Designing an antibody Fv against a LAGLIDADG homing endonuclease

A lysine projects from a helix of the target, the only one in a site otherwise rich in threonines and glutamates. The target is a LAGLIDADG homing endonuclease from Littorina saxatilis, or possibly one domain of it, and the binder is an antibody Fv. All structures and effects described here come from a structural model and, however plausible, remain unverified predictions.

Target sequence: MCQDFPNGSLKVIDRLPQPHNSTSYKEAKTLLQRKKKENWKKRNGDYNPQEDPINKLDRRSQTTIFRLRTGHCGLKKHLKRLGLADDALCECGSEEQTPEHILQNCPHLETIRQKFWQEETSVGAKLWGPADKLRKTADFLATTGLRI

Starting design: VH: EVQLQQSGPELVQPGASVKISCKTSGYNFTNYWTHWVKQSHGKSLEWIGGIRPKDGKTSYKQSFKDKATLTVDKSSSTAYMELNSLTSEDSAVYYCATGAGEYWGQGTLVTVSA VL: DILLTQSPAILSVSPGERVSFSCRASQSVYRLLHWFQQRINGSPRLLIEYANRLQSGIPSRFSGSGSGTDFTLTINSVESEDIADYYCQQQFGFPFTFGSGTKLEIK

Predicted complex (target, then binder):
């Protein structure tokens, strides 16, 4: 789900959207709009921002889901693209550290994923599902302590 | 109620093998790793390894790769650890535990007689 | 392997005192750090998972804090039943590792 953002921005992603931080928010919102349209169309036809379940989340959770959907996040694939990490490889050694890797595949996170998702759950459901599933994904990220 | 019931204490001679069982109930055994932990008398806890029952994937601490073998029987929801070529340094209490350590077995004392 | 250093090795306090246990990791484990209590002759018991999440059934006098490399377990008013060994464990990277433990004694 996380895509490379080719603009080569040198700003560290840890200055994440705040009230009135329009530059970072605008960039994330633009990328998110593109991704939302593509995924929503697959499931539901044309994307309608007013019906996006992300709107029902608190601000912190919205920010988390936003970053995971867009890939503008503090994970190593994005950080490498910005020149802030030496490689994109997850500390687990098996794959690049992307939102999908964190949510589905990373063996270091297997135990905590099983605590949050007892049944097989797709990336789509985790990032584009109903508000209760989005809250669970946001809570998962907060519980791991990964900074995105 | 979640339970992890381990097999009873073992008194064995050097060079022998022992297989410890950890019978689980009260949760979906196949969905969670089972971990094994060694505790020598008066010493700290030491992670031996873990097994994912769904597909049998294992991970071991390097020092135990040639000592311990972890297996599962999904039909009986039971995890096993076999310790081979026992020496007096293997005398310890061995525990099985769920994922994050939410539940532990009661421990199995293994004594390797000199 | 990720080394967990617990300090001090022994804490000796009076009933009702506030006590803190330290655990330091040799590299970031984010919040994938758990705290266990082990009473004499007992199995380990999970107190705090993921740095600060109190397990069901654990008294509220226990709390955890920290992220990254520095973690603290706190008992805000020690009781006699808290006499035990306390261990931290990281589950960020295989092999999972434990600290060497801190023994809590009550004067």

Numbering is sequential along each chain and follows no antibody scheme. Binder residues carry the label VH or VL, and unlabelled residues belong to the target.

The lysine is K115, which starts out in salt bridges with VH E102 and VL E49. VH CDR-H1 lies along the same helix, at E110 and Q114. VL reaches a second helix at T143 and T144, and loops at E91, P107, H108, G145 and L146. Each mutant is compared with the parent sequence, meaning the best design so far.

1. R to L at position 31 of VL, in CDR-L1, is predicted to favor binding. The arginine packs against T144 and G145 and makes a backbone-to-backbone hydrogen bond with T144. Leucine keeps all of this and also touches T143. This patch is uncharged, so a compact nonpolar side chain probably suits it better than a long, charged one. The mutant becomes the parent sequence.

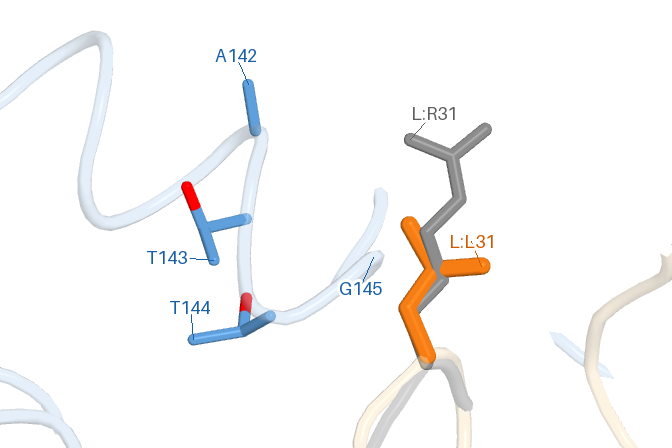
R to L at VL 31 beside T143, T144 and G145, with the old side chain gray, the new one orange and target residues blue. The close-ups each come from a single predicted structure, whose polar contacts are dashed; the text counts only contacts that most of the models share.

2. With F to L at position 94 of VL, in CDR-L3, computed affinity improves on the parent sequence. Phenylalanine rests on P107, whereas leucine reaches both P107 and H108. Across the interface, VH W33 gains a hydrogen bond to the E110 backbone and packing on T111, VH H35 bonds to T111, and VH R52 loses its salt bridge with E110. The smaller side chain may let VH settle better against the helix. This mutation is also carried forward.

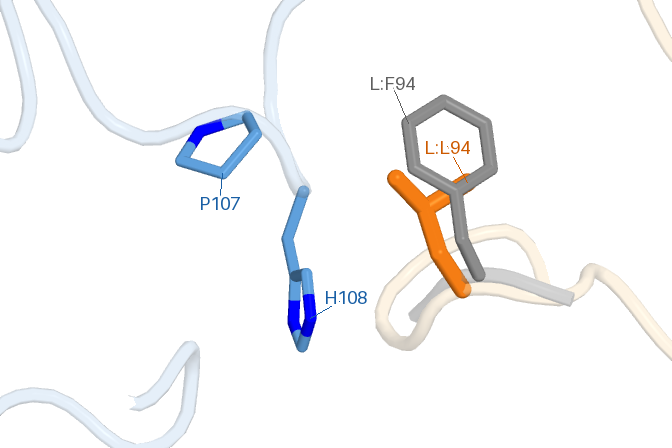
F to L at VL 94, with P107 and H108.

3. Against the parent sequence, N to R at position 31 of VH, in CDR-H1, loses heavily on predicted affinity. Both residues bond to Q114 through their backbone and pack on Q118, so the local contacts do not explain the loss. Elsewhere, VH R52 regains its salt bridge, but VH W33 loses its bond to E110, VH K57 its packing on E110, and VL F96 its packing on T111. The long side chain may disturb how the Fv sits. Asparagine stays.

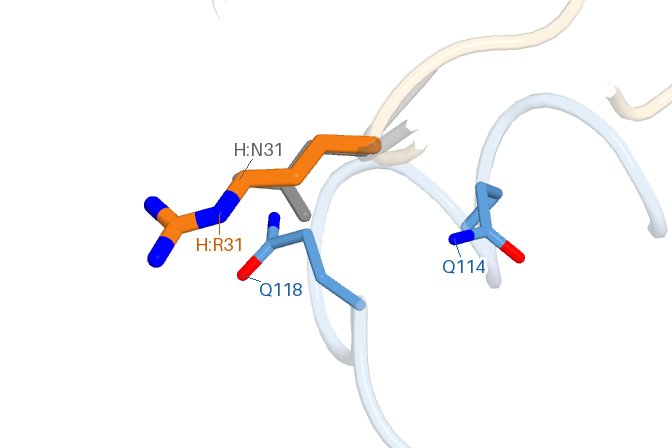
N to R at VH 31, with Q114 and Q118.

4. Where Y to M is made at position 30 of VL, in CDR-L1, modelled affinity falls sharply. Tyrosine hydrogen-bonds to E91 and packs against E91, G145 and L146. Methionine keeps G145 and L146 and adds T144, but leaves E91. VH W33 and VH H35 also lose their contacts with T111, which suggests that the change is felt well beyond this loop. The mutation is dropped.

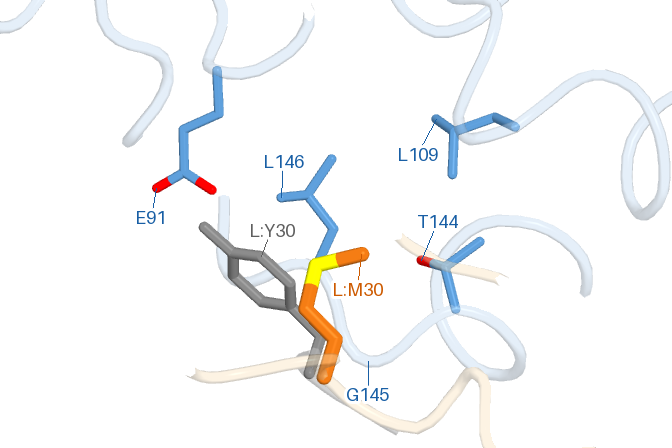
Y to M at VL 30, with E91, T144, G145 and L146.

5. The mutant with Y to N at position 30 of VL has a much lower predicted affinity than the parent sequence. Asparagine is polar but short, and although it packs on G145 and L146, it makes no bond to E91. VL L32 gains contact with I112, while the VH W33 bond to E110 and the VL F96 packing on T111 disappear. The parent sequence is unchanged.

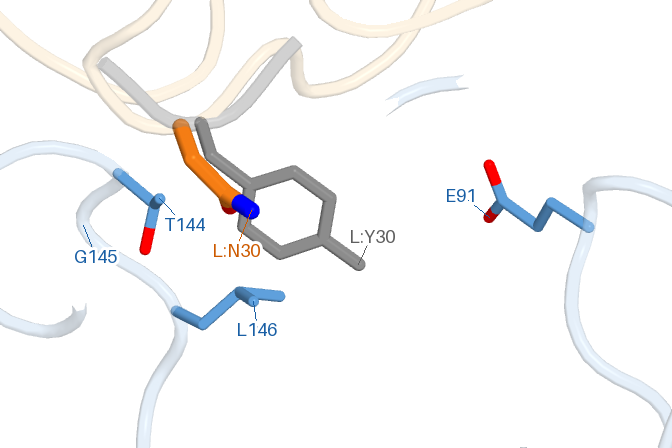
Y to N at VL 30, with E91, G145 and L146.

6. Were the binder to take on Y to F at position 32 of VH, in CDR-H1, the expected result would be essentially no change in binding. Tyrosine only grazes Q114 and K115, and phenylalanine packs on K115, so the hydroxyl seems to contribute little. This mutant also loses the VH W33 bond to E110 and the VL F96 contact with T111, a warning that those losses alone cannot account for a large decline. Tyrosine is retained.

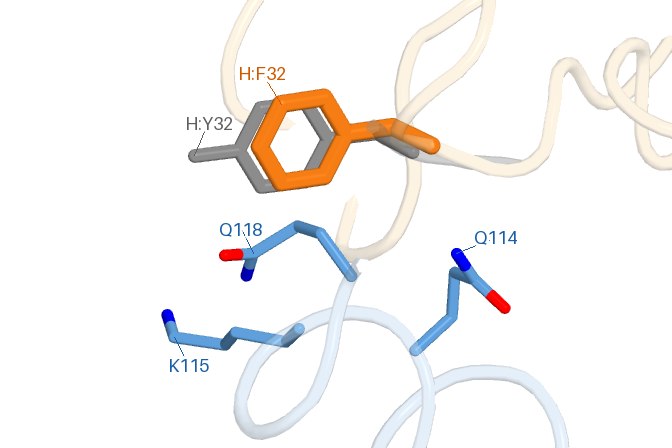
Y to F at VH 32, with Q114, K115 and Q118.

7. Y to L at position 30 of VL strongly disfavors binding in the model. Of the tyrosine's partners, E91, G145 and L146, leucine keeps only L146. A nonpolar side chain next to a target leucine looks reasonable, but this branched shape may fit poorly against the loop as a whole. The mutation is not kept.

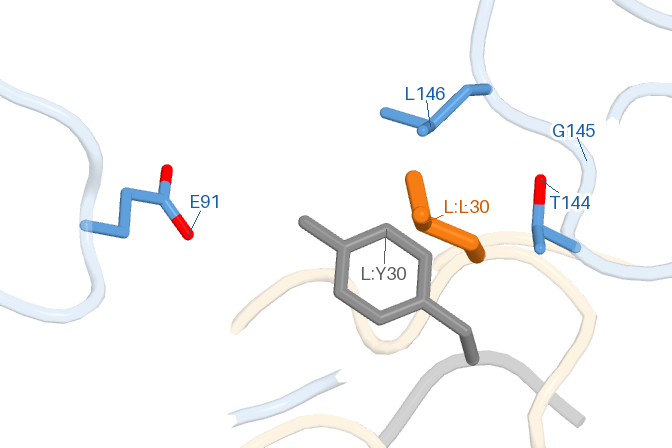
Y to L at VL 30, with E91, G145 and L146.

8. With F to N at position 96 of VL, in CDR-L3, predicted affinity hardly departs from that of the parent sequence. Phenylalanine packs on T111, while asparagine has no lasting contact with the target. Meanwhile VL L32 picks up I112, VL F92 packs on H108, and VH R52 pairs with E110. Either the ring contributes little or these gains offset its removal. Phenylalanine stays.

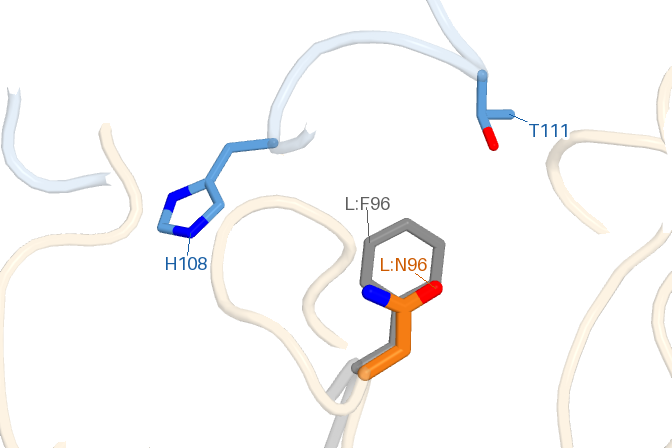
F to N at VL 96, with H108 and T111.

9. Against the parent sequence, N to V at position 31 of VH loses on computed affinity. Valine still packs on Q118, but the backbone bond to Q114 is gone, as are the contacts of VH W33 and VH H35 with T111. Branching close to the backbone may shift CDR-H1 on the helix. The mutation is set aside.

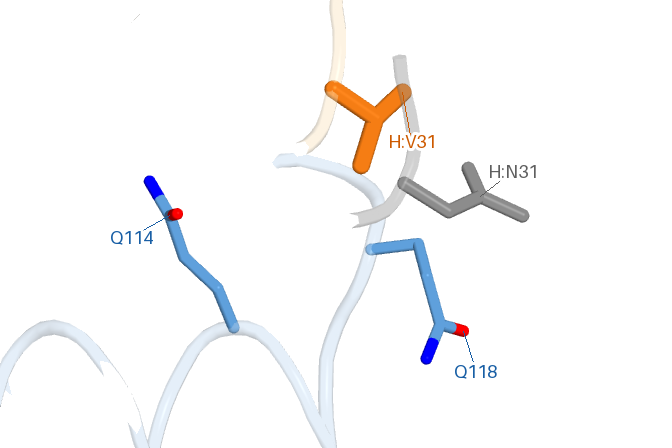
N to V at VH 31, with Q114 and Q118.

10. Where Y to A is made at position 30 of VL, predicted affinity is roughly preserved. Alanine touches only G145, giving up E91 and L146, and VL F92 loses its backbone bond to H108. The tyrosine's bond to E91 is thus apparently dispensable, and its absence cannot by itself explain the methionine, asparagine and leucine results. Perhaps those mid-sized side chains impose an awkward fit that a methyl group avoids, though the contacts do not settle this. The parent sequence keeps tyrosine.

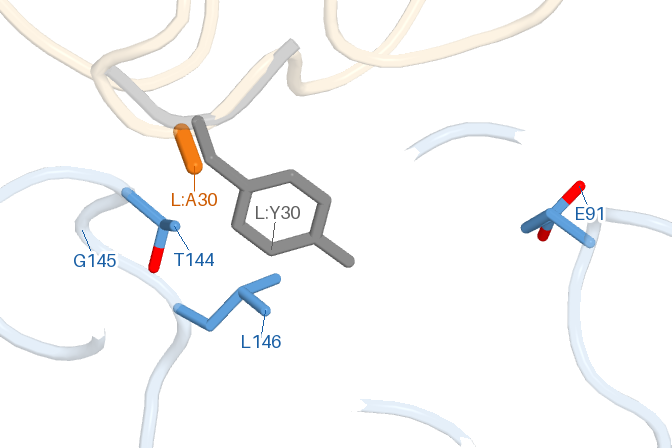
Y to A at VL 30, with E91, G145 and L146.

11. The mutant with N to F at position 31 of VH has a lower modelled affinity than the parent sequence. Phenylalanine keeps the backbone bond to Q114 and the packing on Q118, and adds packing on Q114. Yet VH W33 loses its bond to E110 and its packing on T111 and Q114. Since arginine, valine and phenylalanine all do worse, a small polar residue probably best suits this spot beside the glutamines. Asparagine remains.

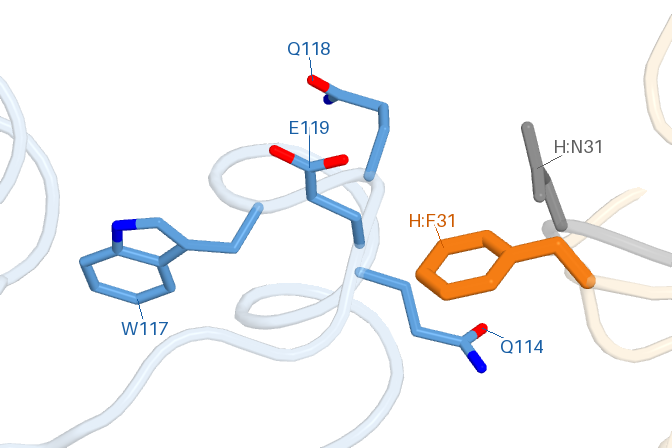
N to F at VH 31, with Q114, W117, Q118 and E119, the old binder laid onto the new pose.

12. Were the binder to take on G to S at position 99 of VH, in CDR-H3, the predicted result would be an improvement in binding. Both residues merely brush T111, so direct contact does not explain the gain. VH Y32 now packs on Q118, and VL Y50 leaves K115. Serine restricts the backbone more than glycine and may steady the loop while adding little bulk. This mutant is the new parent sequence.

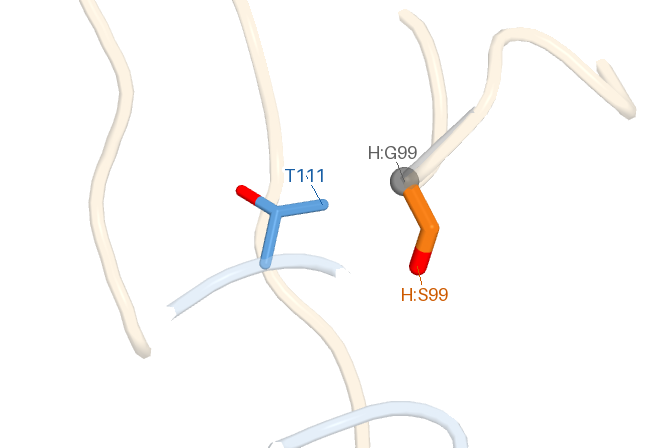
G to S at VH 99, with T111.

13. Y to F at position 32 of VH, now alongside VH S99, has a neutral influence on predicted binding. Either ring packs on K115 and Q118. In the mutant, VH S99 also touches K115 and VL Y50 hydrogen-bonds to it, without evident benefit. Again the hydroxyl appears optional, and tyrosine is left in place.

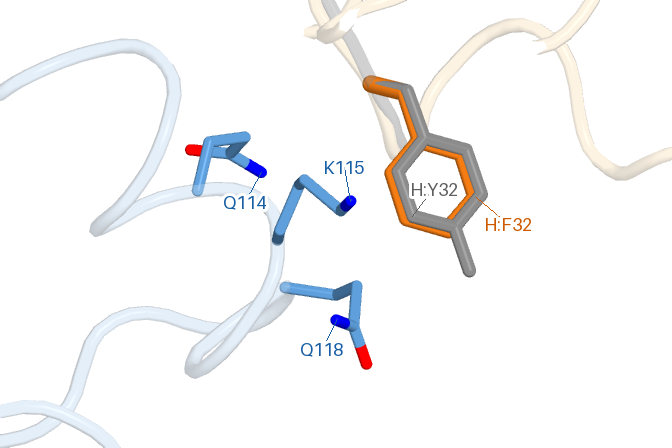
Y to F at VH 32, with Q114, K115 and Q118, the old binder laid onto the new pose.

14. With A to L at position 100 of VH, in CDR-H3, computed affinity declines steeply from the parent sequence. Alanine lies just within reach of K115, but leucine, though larger, finds no stable contact with the target. VH Y32 loses both K115 and Q118, and VH W33 its bond to E110. The extra bulk probably displaces neighboring CDR-H1. Alanine stays.

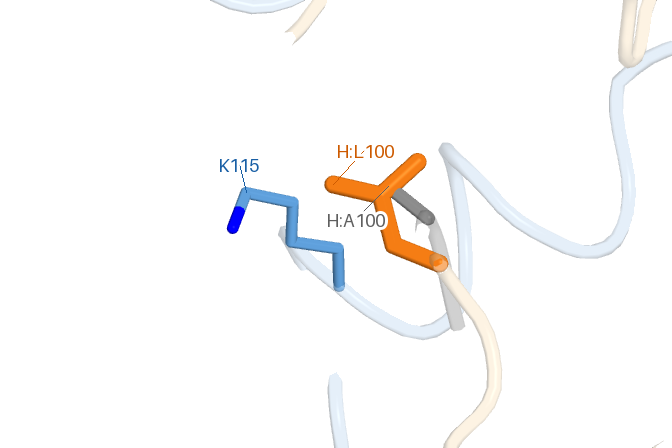
A to L at VH 100, with K115.

15. Against the parent sequence, L to Y at position 32 of VL, in CDR-L1, loses badly on predicted affinity. Leucine packs on T144. With tyrosine the model finds no reliable placement of the Fv, so new contacts cannot be described. Crowding of the large ring against the target is a plausible but unconfirmed cause. Leucine is retained.

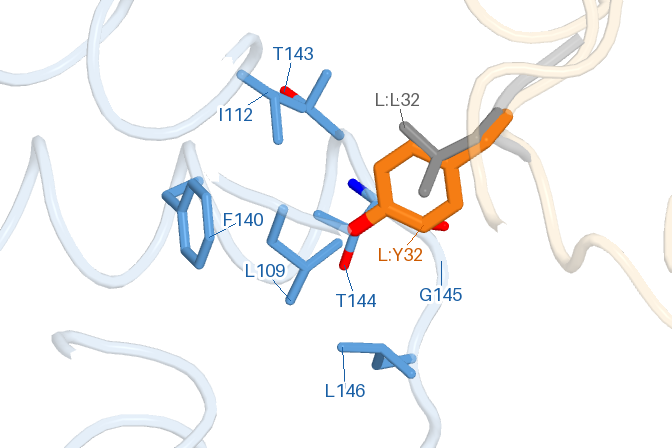
L to Y at VL 32, with L109, I112, F140, T143 and T144, the mutant laid onto the earlier design's pose.

16. Where R to S is made at position 53 of VL, in CDR-L2, modelled affinity holds about steady. Arginine hydrogen-bonds to T143 and packs against it, whereas serine makes no persistent contact. The bond may be worth little because fixing a flexible arginine and stripping its water carry their own costs. The parent sequence keeps arginine.

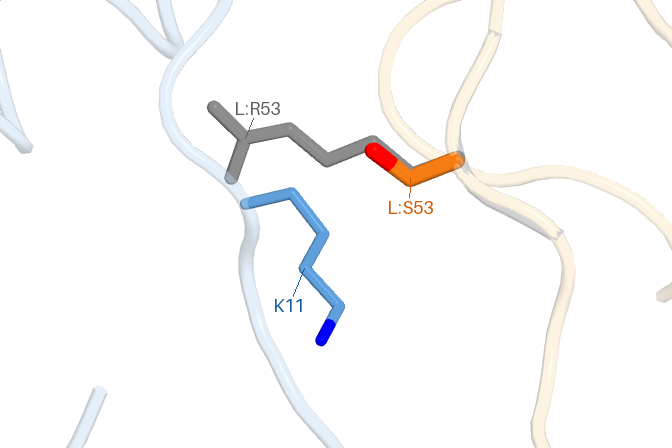
R to S at VL 53, with the target's K11, the old binder laid onto the new pose.

17. The mutant with S to L at position 99 of VH has a far lower predicted affinity than the parent sequence. Leucine packs on T111, which serine only skims. However, CDR-H1 loses the VH N31 bond to Q114, the VH Y32 packing on K115 and the VH W33 bond to E110. There seems to be room for serine here, while leucine may wedge VH away from the helix. Serine stays.

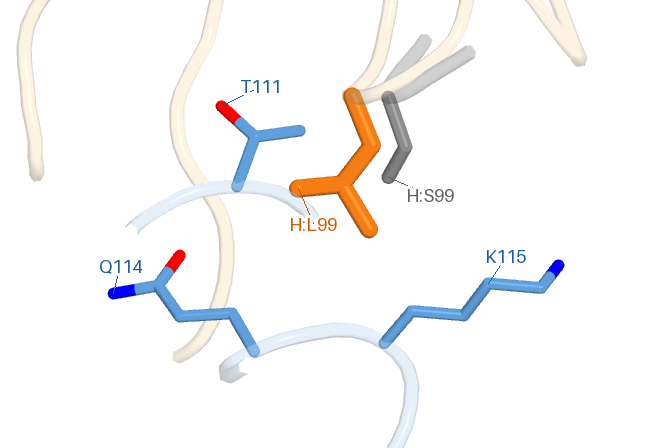
S to L at VH 99, with T111, Q114 and K115.

The best design overall is mutant 12, which combines R to L at VL 31, F to L at VL 94 and G to S at VH 99. It is predicted to bind far better than the starting design, and its interface is modelled with confidence.

Final design: VH: EVQLQQSGPELVQPGASVKISCKTSGYNFTNYWTHWVKQSHGKSLEWIGGIRPKDGKTSYKQSFKDKATLTVDKSSSTAYMELNSLTSEDSAVYYCATSAGEYWGQGTLVTVSA VL: DILLTQSPAILSVSPGERVSFSCRASQSVYLLLHWFQQRINGSPRLLIEYANRLQSGIPSRFSGSGSGTDFTLTINSVESEDIADYYCQQQFGLPFTFGSGTKLEIK

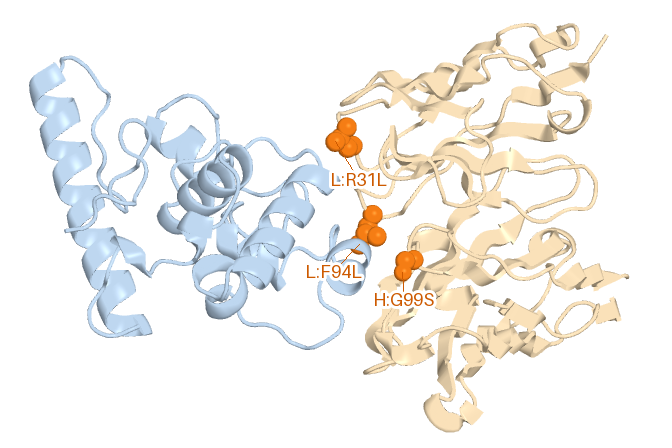
The final complex, with the target pale blue, the binder pale orange and the side chains that differ from the start as orange spheres.

The predictions favor a binder that lies closely along the helix from E110 to K115. In the final model, VH W33 covers E110, T111 and Q114, and VH H35 bonds to T111. Opposite charges meet around them: VH E102 and VL E49 with K115, VH K57 with E110, and VH K54 with E119. These residues are never mutated, so their individual worth is untested. Nearby, the predictions favor asparagine at VH 31, either tyrosine or phenylalanine at VH 32, and small residues in CDR-H3, namely serine at VH 99 and alanine at VH 100.

On the VL side, they favor leucine at VL 31 and VL 32 against T144, and at VL 94 against P107 and H108. VL 30 accepts tyrosine or alanine, while VL 53 tolerates serine and VL 96 asparagine. The substitutions to avoid are leucine at VH 99 or VH 100, tyrosine at VL 32, methionine, asparagine or leucine at VL 30, and arginine, valine or phenylalanine at VH 31. Added bulk is predicted to be a poor bargain here when it costs CDR-H1 its fit on the helix.